Engineer: The target is the ribosome rescue factor SmrB from Shewanella baltica: MNKDDDKEGLAMFSALIDGIKPITQNKRHFRTPLKTKQEIELKEQQLHANSYFSDTYQPLLPVQGPMRWLEEGVDSLELKRLRRGDYQPDLLLDLHGYRQSEAKLELAALIQACVKQQSLCCCIMHGYGSGILKQQVPMWLVQHPMVKAFHQAPKEWGGDAALLVLIDIGEQPHRR

The starting design is a 70-residue minibinder: MREPAERLVEAVVAAYRSGTRRERRLEMLVVMLYFAYRREQGASPEEMRQLQYDFNELLIDRLRAERAAQ

This is the structural model for those sequences.
């Protein structure tokens, strides 16, 4: 006799199946549509992130010196510009305290936001923590088609605890 | 009475738009200190994630408004 609480769930399921919204009687006490929307958005973000970021990919990245990477075909001067702070990051993401699965999700969402906003540059603060994200974030970034370059951030943007990332926004921005 | 996040976003946008390199550095340090302050005040990982989501949404909205005003 432990199924009496299922009646409310069945009523909501039936309303969803009908495709009509007149029978939602508990809306004032219940935020199910909002929570369900957030769950759908999270699942979509996870599918999107998993389409780009493999945990087993082993890119050729520097072992010593500042972290840096440049996609083939991108002007090598872009690394110098990132290093000097010539690009202002428009979006910021602090991954301190995130688990890897959460960080992967948020990283993909950040890059998508940059493309939507026509933002050339973002700053990703991975911190020192356990060192796992410091190692993993660059390995994920090289796999993303919209990432053109990244470099360890200058001191004013977090230094060796952060990366400045150059994003491919499609159209040519007015750099200056 | 603006929320602290809104004031912080407005300061960052102003520094990015017209600030010197020193001003941008100072505003970034303020952002980092604010996040560190919230963590030291006991904000959970989930609270910190929500804070950053709200911060970035506000920042995006302000950047869109500035581009539309140009």
């Amino acid at each position: 006799m432990n199924k009496d609480d299922d009646k409310e769930g069945l009523a909501m399921f039936s309303a969803l199946i009908d495709g009509i919204k007149p029978i939602t009687q508990n809306k004032r006490h219940f935020r199910t549509p909002l929570k369900t929307k957030q769950e759908i958005e999270l699942k979509e973000q996870q599918l999107h992130a998993n389409s780009y970021f493999s945990d087993t990919y082993q890119p050729l990245l520097p072992v010593q010196g500042p972290m840096r990477w440049l996609e083939e075909g991108v002007d090598s001067l872009e690394l110098k510009r990132l290093r000097r702070g010539d690009y202002q990051p428009d979006l910021l993401l602090d991954l301190h305290g995130y688990r890897q699965s959460e960080a992967k999700l948020e990283l993909a969402a950040l890059i998508q936001a940059c493309v939507k906003q026509q933002s050339l540059c973002c700053c990703i603060m991975h911190g020192y923590g356990s060192g796992i994200l410091k190692q993993q974030v660059p390995m994920w970034l090289v796999q993303h088609p919209m990432v053109k370059a990244f470099h360890q951030a200058p001191k004013e943007w977090g230094g060796d605890a952060a990366l400045l990332v150059l994003i491919d926004i499609g159209e040519q921005p007015h750099r200056r | 009475m603006r929320e602290p996040a809104e004031r912080l976003v407005e300061a960052v946008v102003a520094a990015y738009r017209s600030g010197t390199r020193r001003e941008r550095r100072l505003e970034m340090l303020v952002v980092m200190l604010y996040f560190a302050y919230r963590r030291e005040q006991g904000a959970s990982p989930e609270e910190m994630r929500q804070l950053q989501y709200d911060f970035n949404e506000l920042l995006i909205d302000r950047l869109r408004a500035e581009r539309a005003a140009q």

How does it sit on the target?

Analyst: This three-helix binder has no reliable placement, so its contacts cannot be assigned. Every structure and every effect on binding discussed here is a computed prediction, not a measurement. Each variant is compared with the baseline, the best design so far.

Engineer: What happens with binder mutations Leu8→Met in helix 1 and Asn56→Thr in helix 3?

Analyst: The variant ranks worse. Threonine's branched side chain suits helices poorly, but without a dependable pose the cause is unclear.

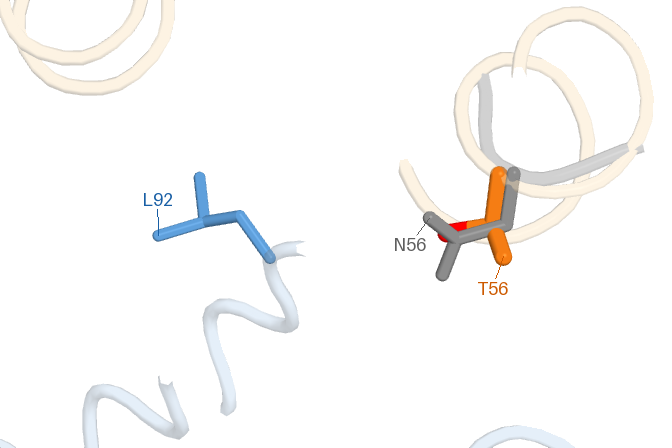
Asn56→Thr near target Leu92, with the old binder overlaid on the new pose, the old side chain gray, the new one orange and target residues blue. These views use one predicted model apiece and draw its polar contacts as dashes; the text goes by what most predictions agree on, which may be fewer bonds.

Engineer: And Ala15→Asn in helix 1 with Asn56→Val?

Analyst: The calculation disfavors it. Neither new residue is a strong helix former, though no contacts are available to explain the result.

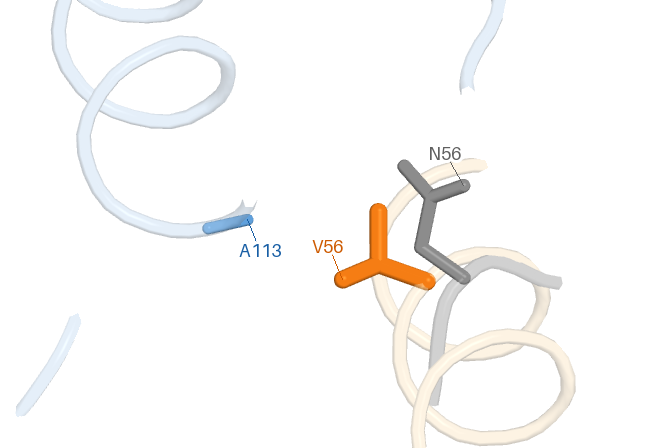
Overlay of Asn56→Val near target Ala113.

Engineer: What about Gln50→Glu alone, in helix 3?

Analyst: It is predicted to be tolerated, ranking about level, and is not kept. Adding this negative charge leaves the placement uncertain.

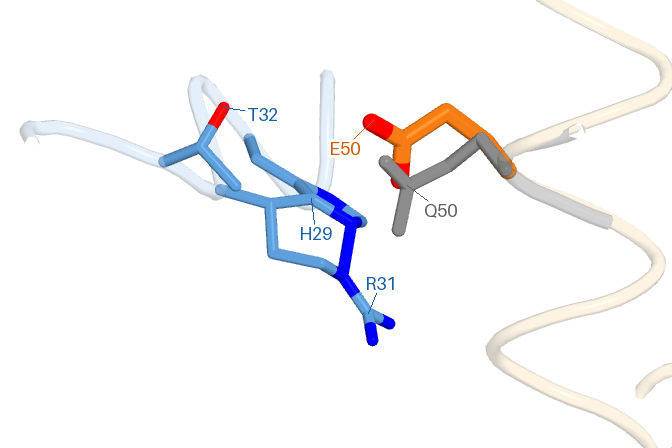
Overlay of Gln50→Glu near target His29, Arg31 and Thr32.

Engineer: Arg25→Tyr in helix 2 with Ile60→Phe in helix 3?

Analyst: The predicted effect is negative. The added aromatic rings bring no settled interface.

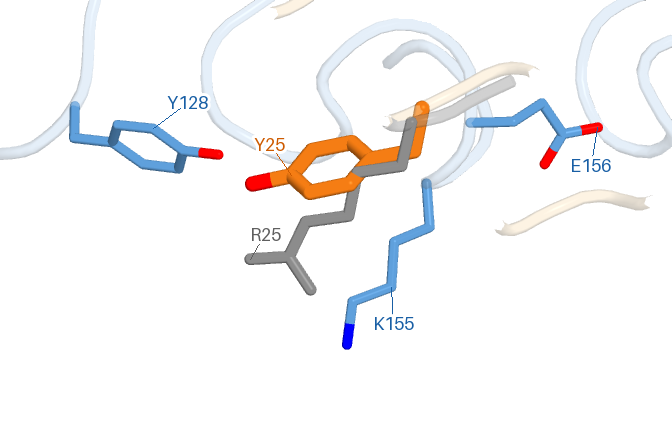
Overlay of Arg25→Tyr near target Tyr128, Lys155 and Glu156.

Engineer: How do Glu27→Ala in helix 2 and Arg67→Ala in helix 3 fare?

Analyst: They rank worse. Both trim a charged side chain to a methyl group, and the pose stays unresolved.

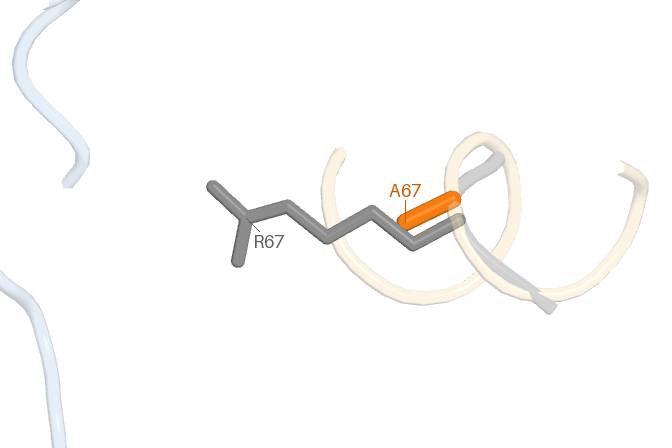
Overlay of Arg67→Ala, with no target residue close enough to draw.

Engineer: Gln50→Arg together with Asn56→Thr?

Analyst: This is disfavored. Every variant replacing Asn56 has fallen behind, but always with a second mutation that could be responsible.

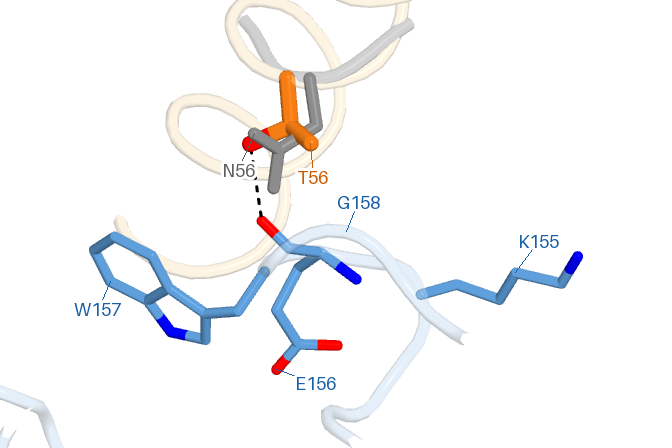
Overlay of Asn56→Thr near target Lys155, Glu156, Trp157 and Gly158.

Engineer: What does Leu33→Phe do in helix 2?

Analyst: It is predicted to be damaging. Leucine is preferred to the larger ring, though the placement is too uncertain to say why.

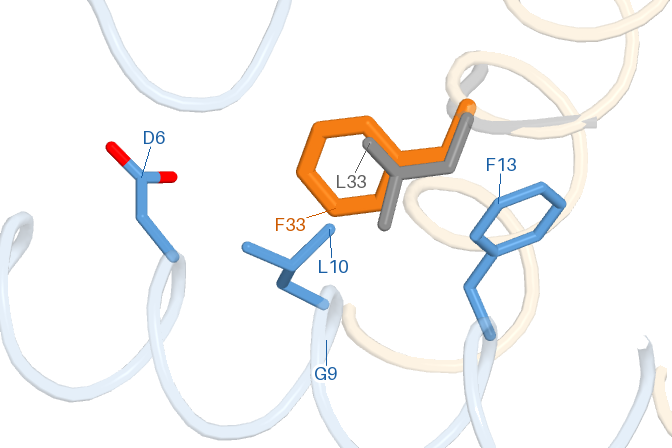
Overlay of Leu33→Phe near target Asp6, Gly9, Leu10 and Phe13.

Engineer: Tyr16→Asp in helix 1 with Arg24→Tyr in helix 2?

Analyst: The ranking hardly moves, and the baseline stands. The binder becomes more negative without finding a definite site.

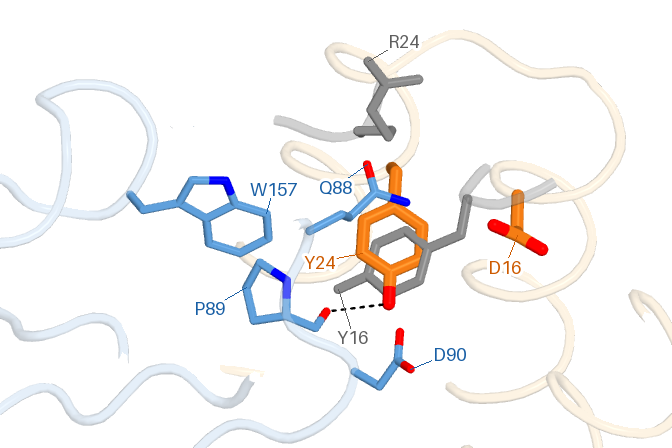
Overlay of Tyr16→Asp and Arg24→Tyr near target Gln88, Pro89, Asp90 and Trp157.

Engineer: And Met28→Tyr in helix 2 with Gln52→Arg in helix 3?

Analyst: That pair ranks worse. Both side chains grow, but there are no trustworthy contacts to interpret.

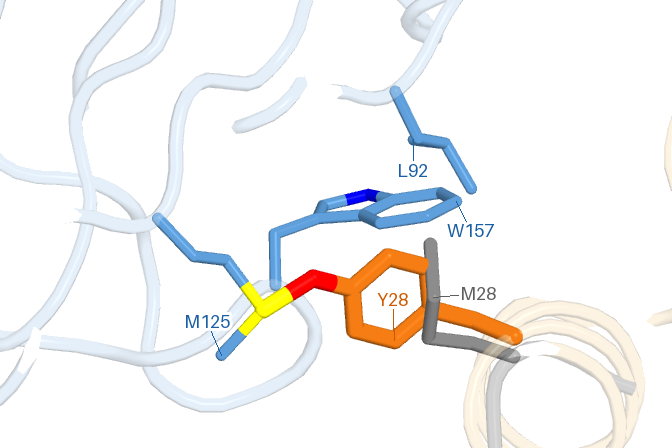
Overlay of Met28→Tyr near target Leu92, Met125 and Trp157.

Engineer: What about Arg24→Leu with Arg67→Tyr?

Analyst: The calculation disfavors it. Two positive charges are gone, and the binder still lacks a clear position.

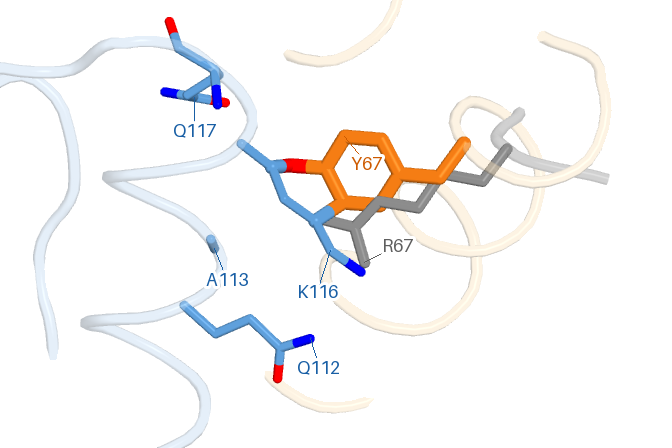
Overlay of Arg67→Tyr near target Gln112, Ala113, Lys116 and Gln117.

Engineer: Glu27→Phe together with Gln50→Glu?

Analyst: This ranks better and becomes the baseline. A pose is now defined, with binder Glu50 forming a salt bridge to target Lys35. Since Gln50→Glu alone changes little, Phe27 appears to matter, by itself or in combination. It has no consistent target partner here, so the contacts do not explain its role.

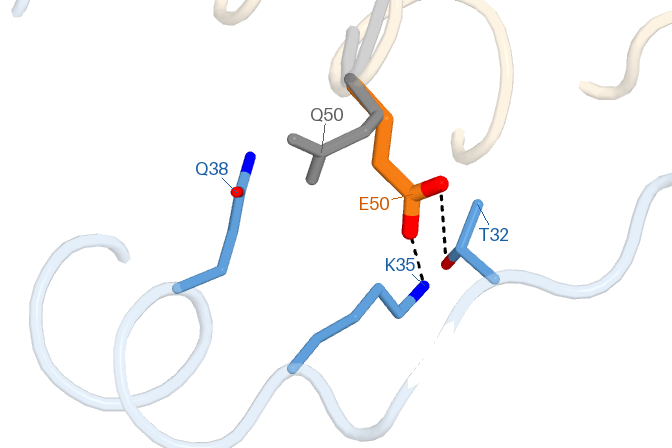
Overlay of Gln50→Glu near target Thr32, Lys35 and Gln38.

Engineer: How about Ala15→Pro and Met28→Phe?

Analyst: Binder Ala15 has no stable contact, while Met28 rests against target Leu92, Met125 and Trp157. The pair is favored, and both are carried forward. Phe28 lies against target Cys123, Glu156, Trp157 and Gly158, and binder Arg24 gains a salt bridge to Glu156. A flat ring plausibly suits the surface around that tryptophan. Pro15 has no regular partner either, but could contribute by reshaping helix 1.

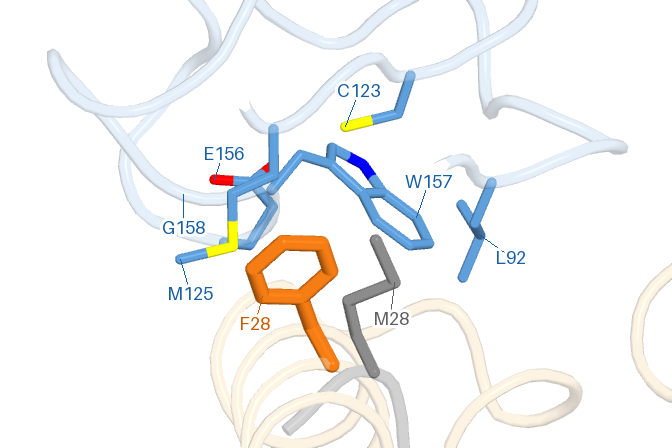
Met28→Phe among target Leu92, Cys123, Met125, Glu156, Trp157 and Gly158.

Engineer: Tyr37→Val in helix 2 with Glu57→Thr in helix 3?

Analyst: Binder Tyr37 covers target Phe13 and Ile17, while Glu57 has no lasting contact. The variant probably ranks worse and is not kept. Val37 retains only Phe13, Thr57 just grazes target Leu34, and binder Arg24 loses its salt bridge. Valine may be too short to span this hydrophobic patch.

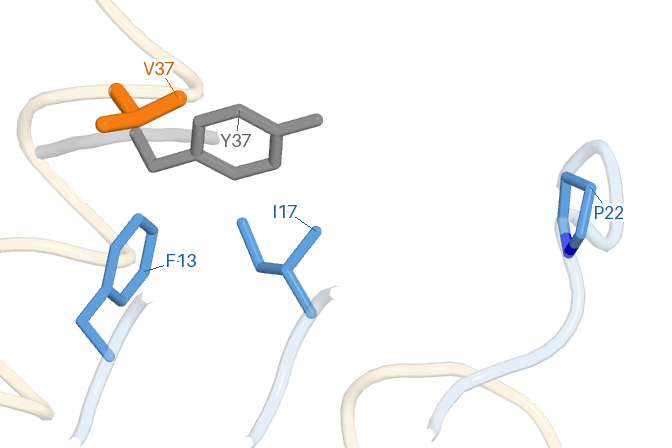
Tyr37→Val near target Phe13, Ile17 and Pro22.

Engineer: What comes of Tyr16→Trp and Phe28→Tyr?

Analyst: Binder Tyr16 touches target Trp157 and hydrogen-bonds to the backbone of target Pro89; Phe28 meets Cys123 and the Glu156–Gly158 loop. The pair is predicted to be tolerated without gain, so the baseline stays. Trp16 spreads over target Gln88, Pro89, Asp90 and Trp157, and Tyr28 keeps the loop contacts. The new rings seem to do much the same job as the old.

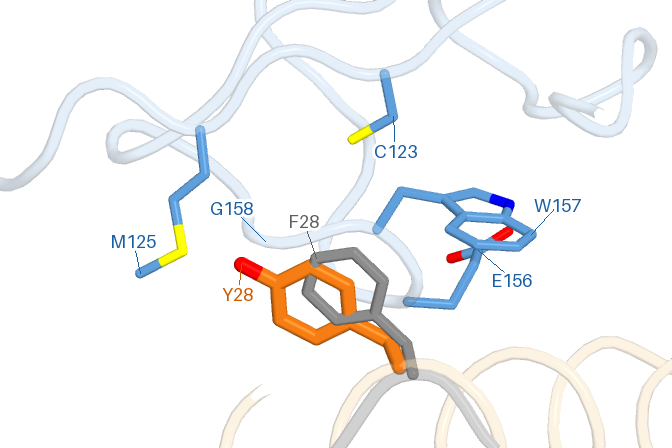
Phe28→Tyr beside target Cys123, Met125, Glu156, Trp157 and Gly158.

Engineer: Arg24→Gln, plus Arg64→Asp in helix 3?

Analyst: Binder Arg24 lies along target Gln88 and Trp157 and pairs with Glu156, while Arg64 hydrogen-bonds to the backbone of target Gln117. The predicted effect is negative, and the pose shifts. Gln24 and Asp64 hydrogen-bond to Gln88 and Gln117 respectively, but position 24 loses Glu156 and Trp157. Arginine's reach and charge probably matter at one or both positions.

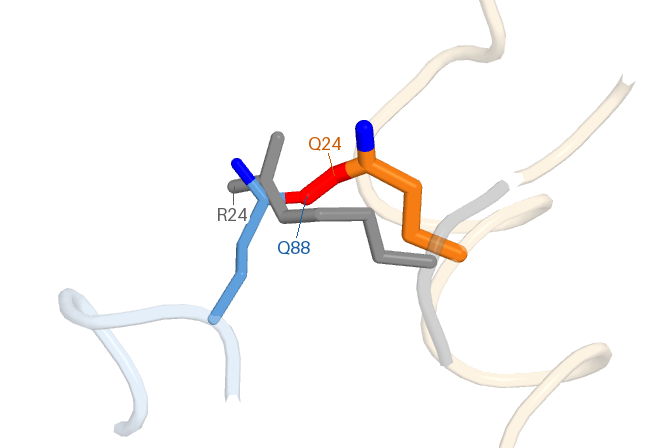
Overlay of Arg24→Gln beside target Gln88.

Engineer: Pro4→Leu in helix 1 with Leu33→Ile?

Analyst: Binder Pro4 touches target Ile20, and Leu33 meets target Leu10 and Phe13. The variant ranks worse. Leu4 adds target Ile17 and Ile33 adds target Gly9, while binder Phe28 loses Cys123, so local gains need not help the whole interface. Together with Leu33→Phe, this suggests leucine's shape suits position 33, although Leu4 may share the blame.

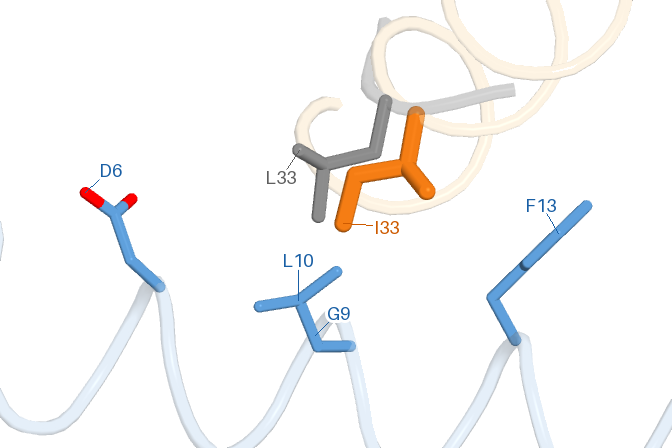
Leu33→Ile against target Asp6, Gly9, Leu10 and Phe13.

Engineer: And Leu26→Tyr in helix 2 with Pro45→Lys in helix 3?

Analyst: Binder Leu26 sits on target Glu8 and Met12, while Pro45 only brushes target Gly97, Tyr98 and Glu102. This variant ranks far better and becomes the baseline. Tyr26 rests on target Asp5, and Lys45 forms a salt bridge with Glu102 despite the nearby positive charge of target Arg99. Binder Arg24 loses its bridge to Glu156, so that pairing appears dispensable.

Tyrosine may suit the acidic start of the target's helix better than leucine, and lysine supplies a charge that proline lacks. Neither mutation can be credited alone.

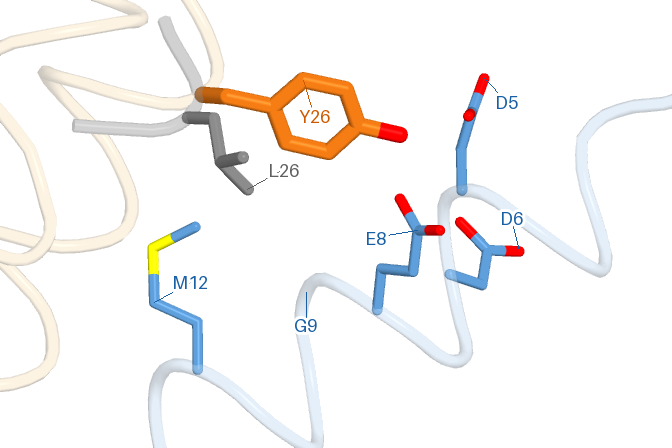
Leu26→Tyr near target Asp5, Asp6, Glu8, Gly9 and Met12.

Engineer: What about Phe27→Val and Phe28→Thr?

Analyst: In this baseline, binder Phe27 contacts target Leu92 and Trp157, and Phe28 contacts target Met125, Trp157 and Gly158. The change is predicted to be severely damaging. Both smaller residues still reach Trp157, but Val27 loses Leu92 and Thr28 loses Gly158. Binder Tyr16 also gives up packing against Gln88 and Pro89. The paired rings likely fill space that short, branched side chains cannot, and those replacements may also weaken the helix.

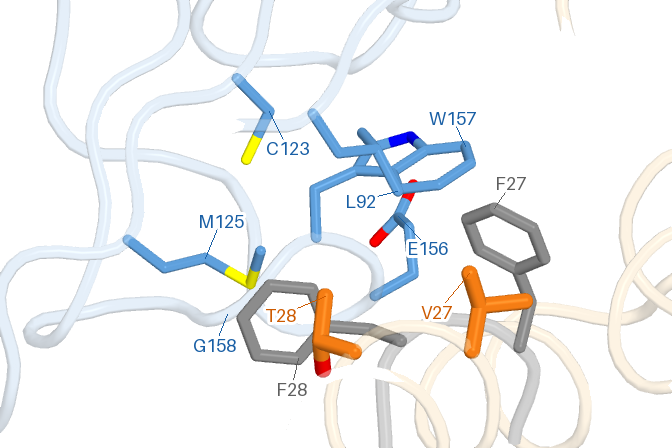
Phe27→Val and Phe28→Thr among target Leu92, Cys123, Met125, Glu156, Trp157 and Gly158.

Engineer: How does Tyr34→Phe fare in helix 2?

Analyst: Binder Tyr34 lies against target Phe13, Leu16, Ile17 and Ile20. The mutation is predicted to be advantageous and is kept. Phe34 retains all but Ile20, and binder Arg49 gains a hydrogen bond to target Gln45. Only a hydroxyl is removed, which suggests this greasy patch prefers a fully nonpolar ring.

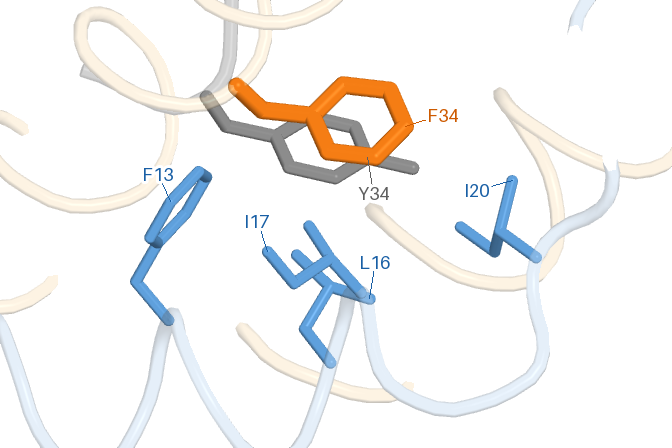
Tyr34→Phe against target Phe13, Leu16, Ile17 and Ile20.

Engineer: Which design is best overall?

Analyst: It is the variant just described: MREPAERLVEAVVAPYRSGTRRERRYFFLVVMLFFAYRREQGASKEEMRELQYDFNELLIDRLRAERAAQ

It carries Ala15→Pro, Leu26→Tyr, Glu27→Phe, Met28→Phe, Tyr34→Phe, Pro45→Lys and Gln50→Glu. It ranks far better than the start, and its interface is predicted with confidence.

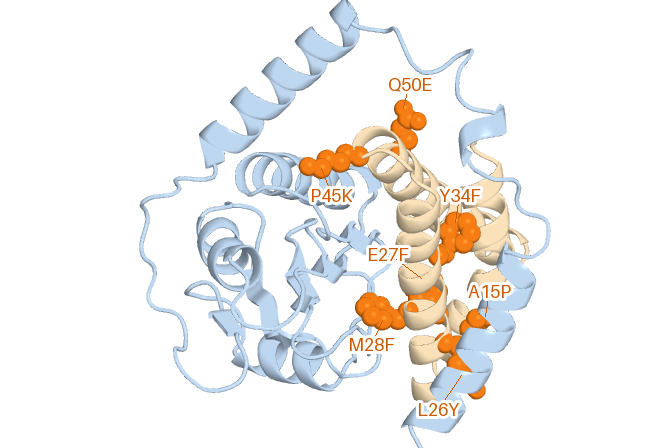
The final complex, with the target pale blue, the binder pale orange and side chains that differ from the start as orange spheres.

Engineer: So what does this target want from a binder?

Analyst: The predictions favor a helix 2 that covers two hydrophobic patches. Aromatic rings at binder positions 27 and 28 meet target Leu92 and Trp157, flanked by binder Tyr16 and Arg24 near target Gln88. Binder Leu33, Phe34 and Tyr37 cover the target helix bearing Phe13, Leu16 and Ile17, with phenylalanine over tyrosine at 34 the only gain shown by a single mutation.

Around these patches, the calculation favors complementary polar groups: binder Tyr26 by target Asp5 and Glu8, Lys45 by target Glu102, and Glu50 by a basic residue, target Arg31 in the final model. Binder Arg22, Arg39 and Arg49 also pair with target acids, though no variant tests them.

The predictions argue most strongly against shrinking 27 and 28 together, and also against phenylalanine at 33. With less certainty, because the mutations come in pairs, they disfavor isoleucine at 33, shortening Tyr37, replacing Asn56, and swapping Arg24 and Arg64 for shorter neutral or acidic residues.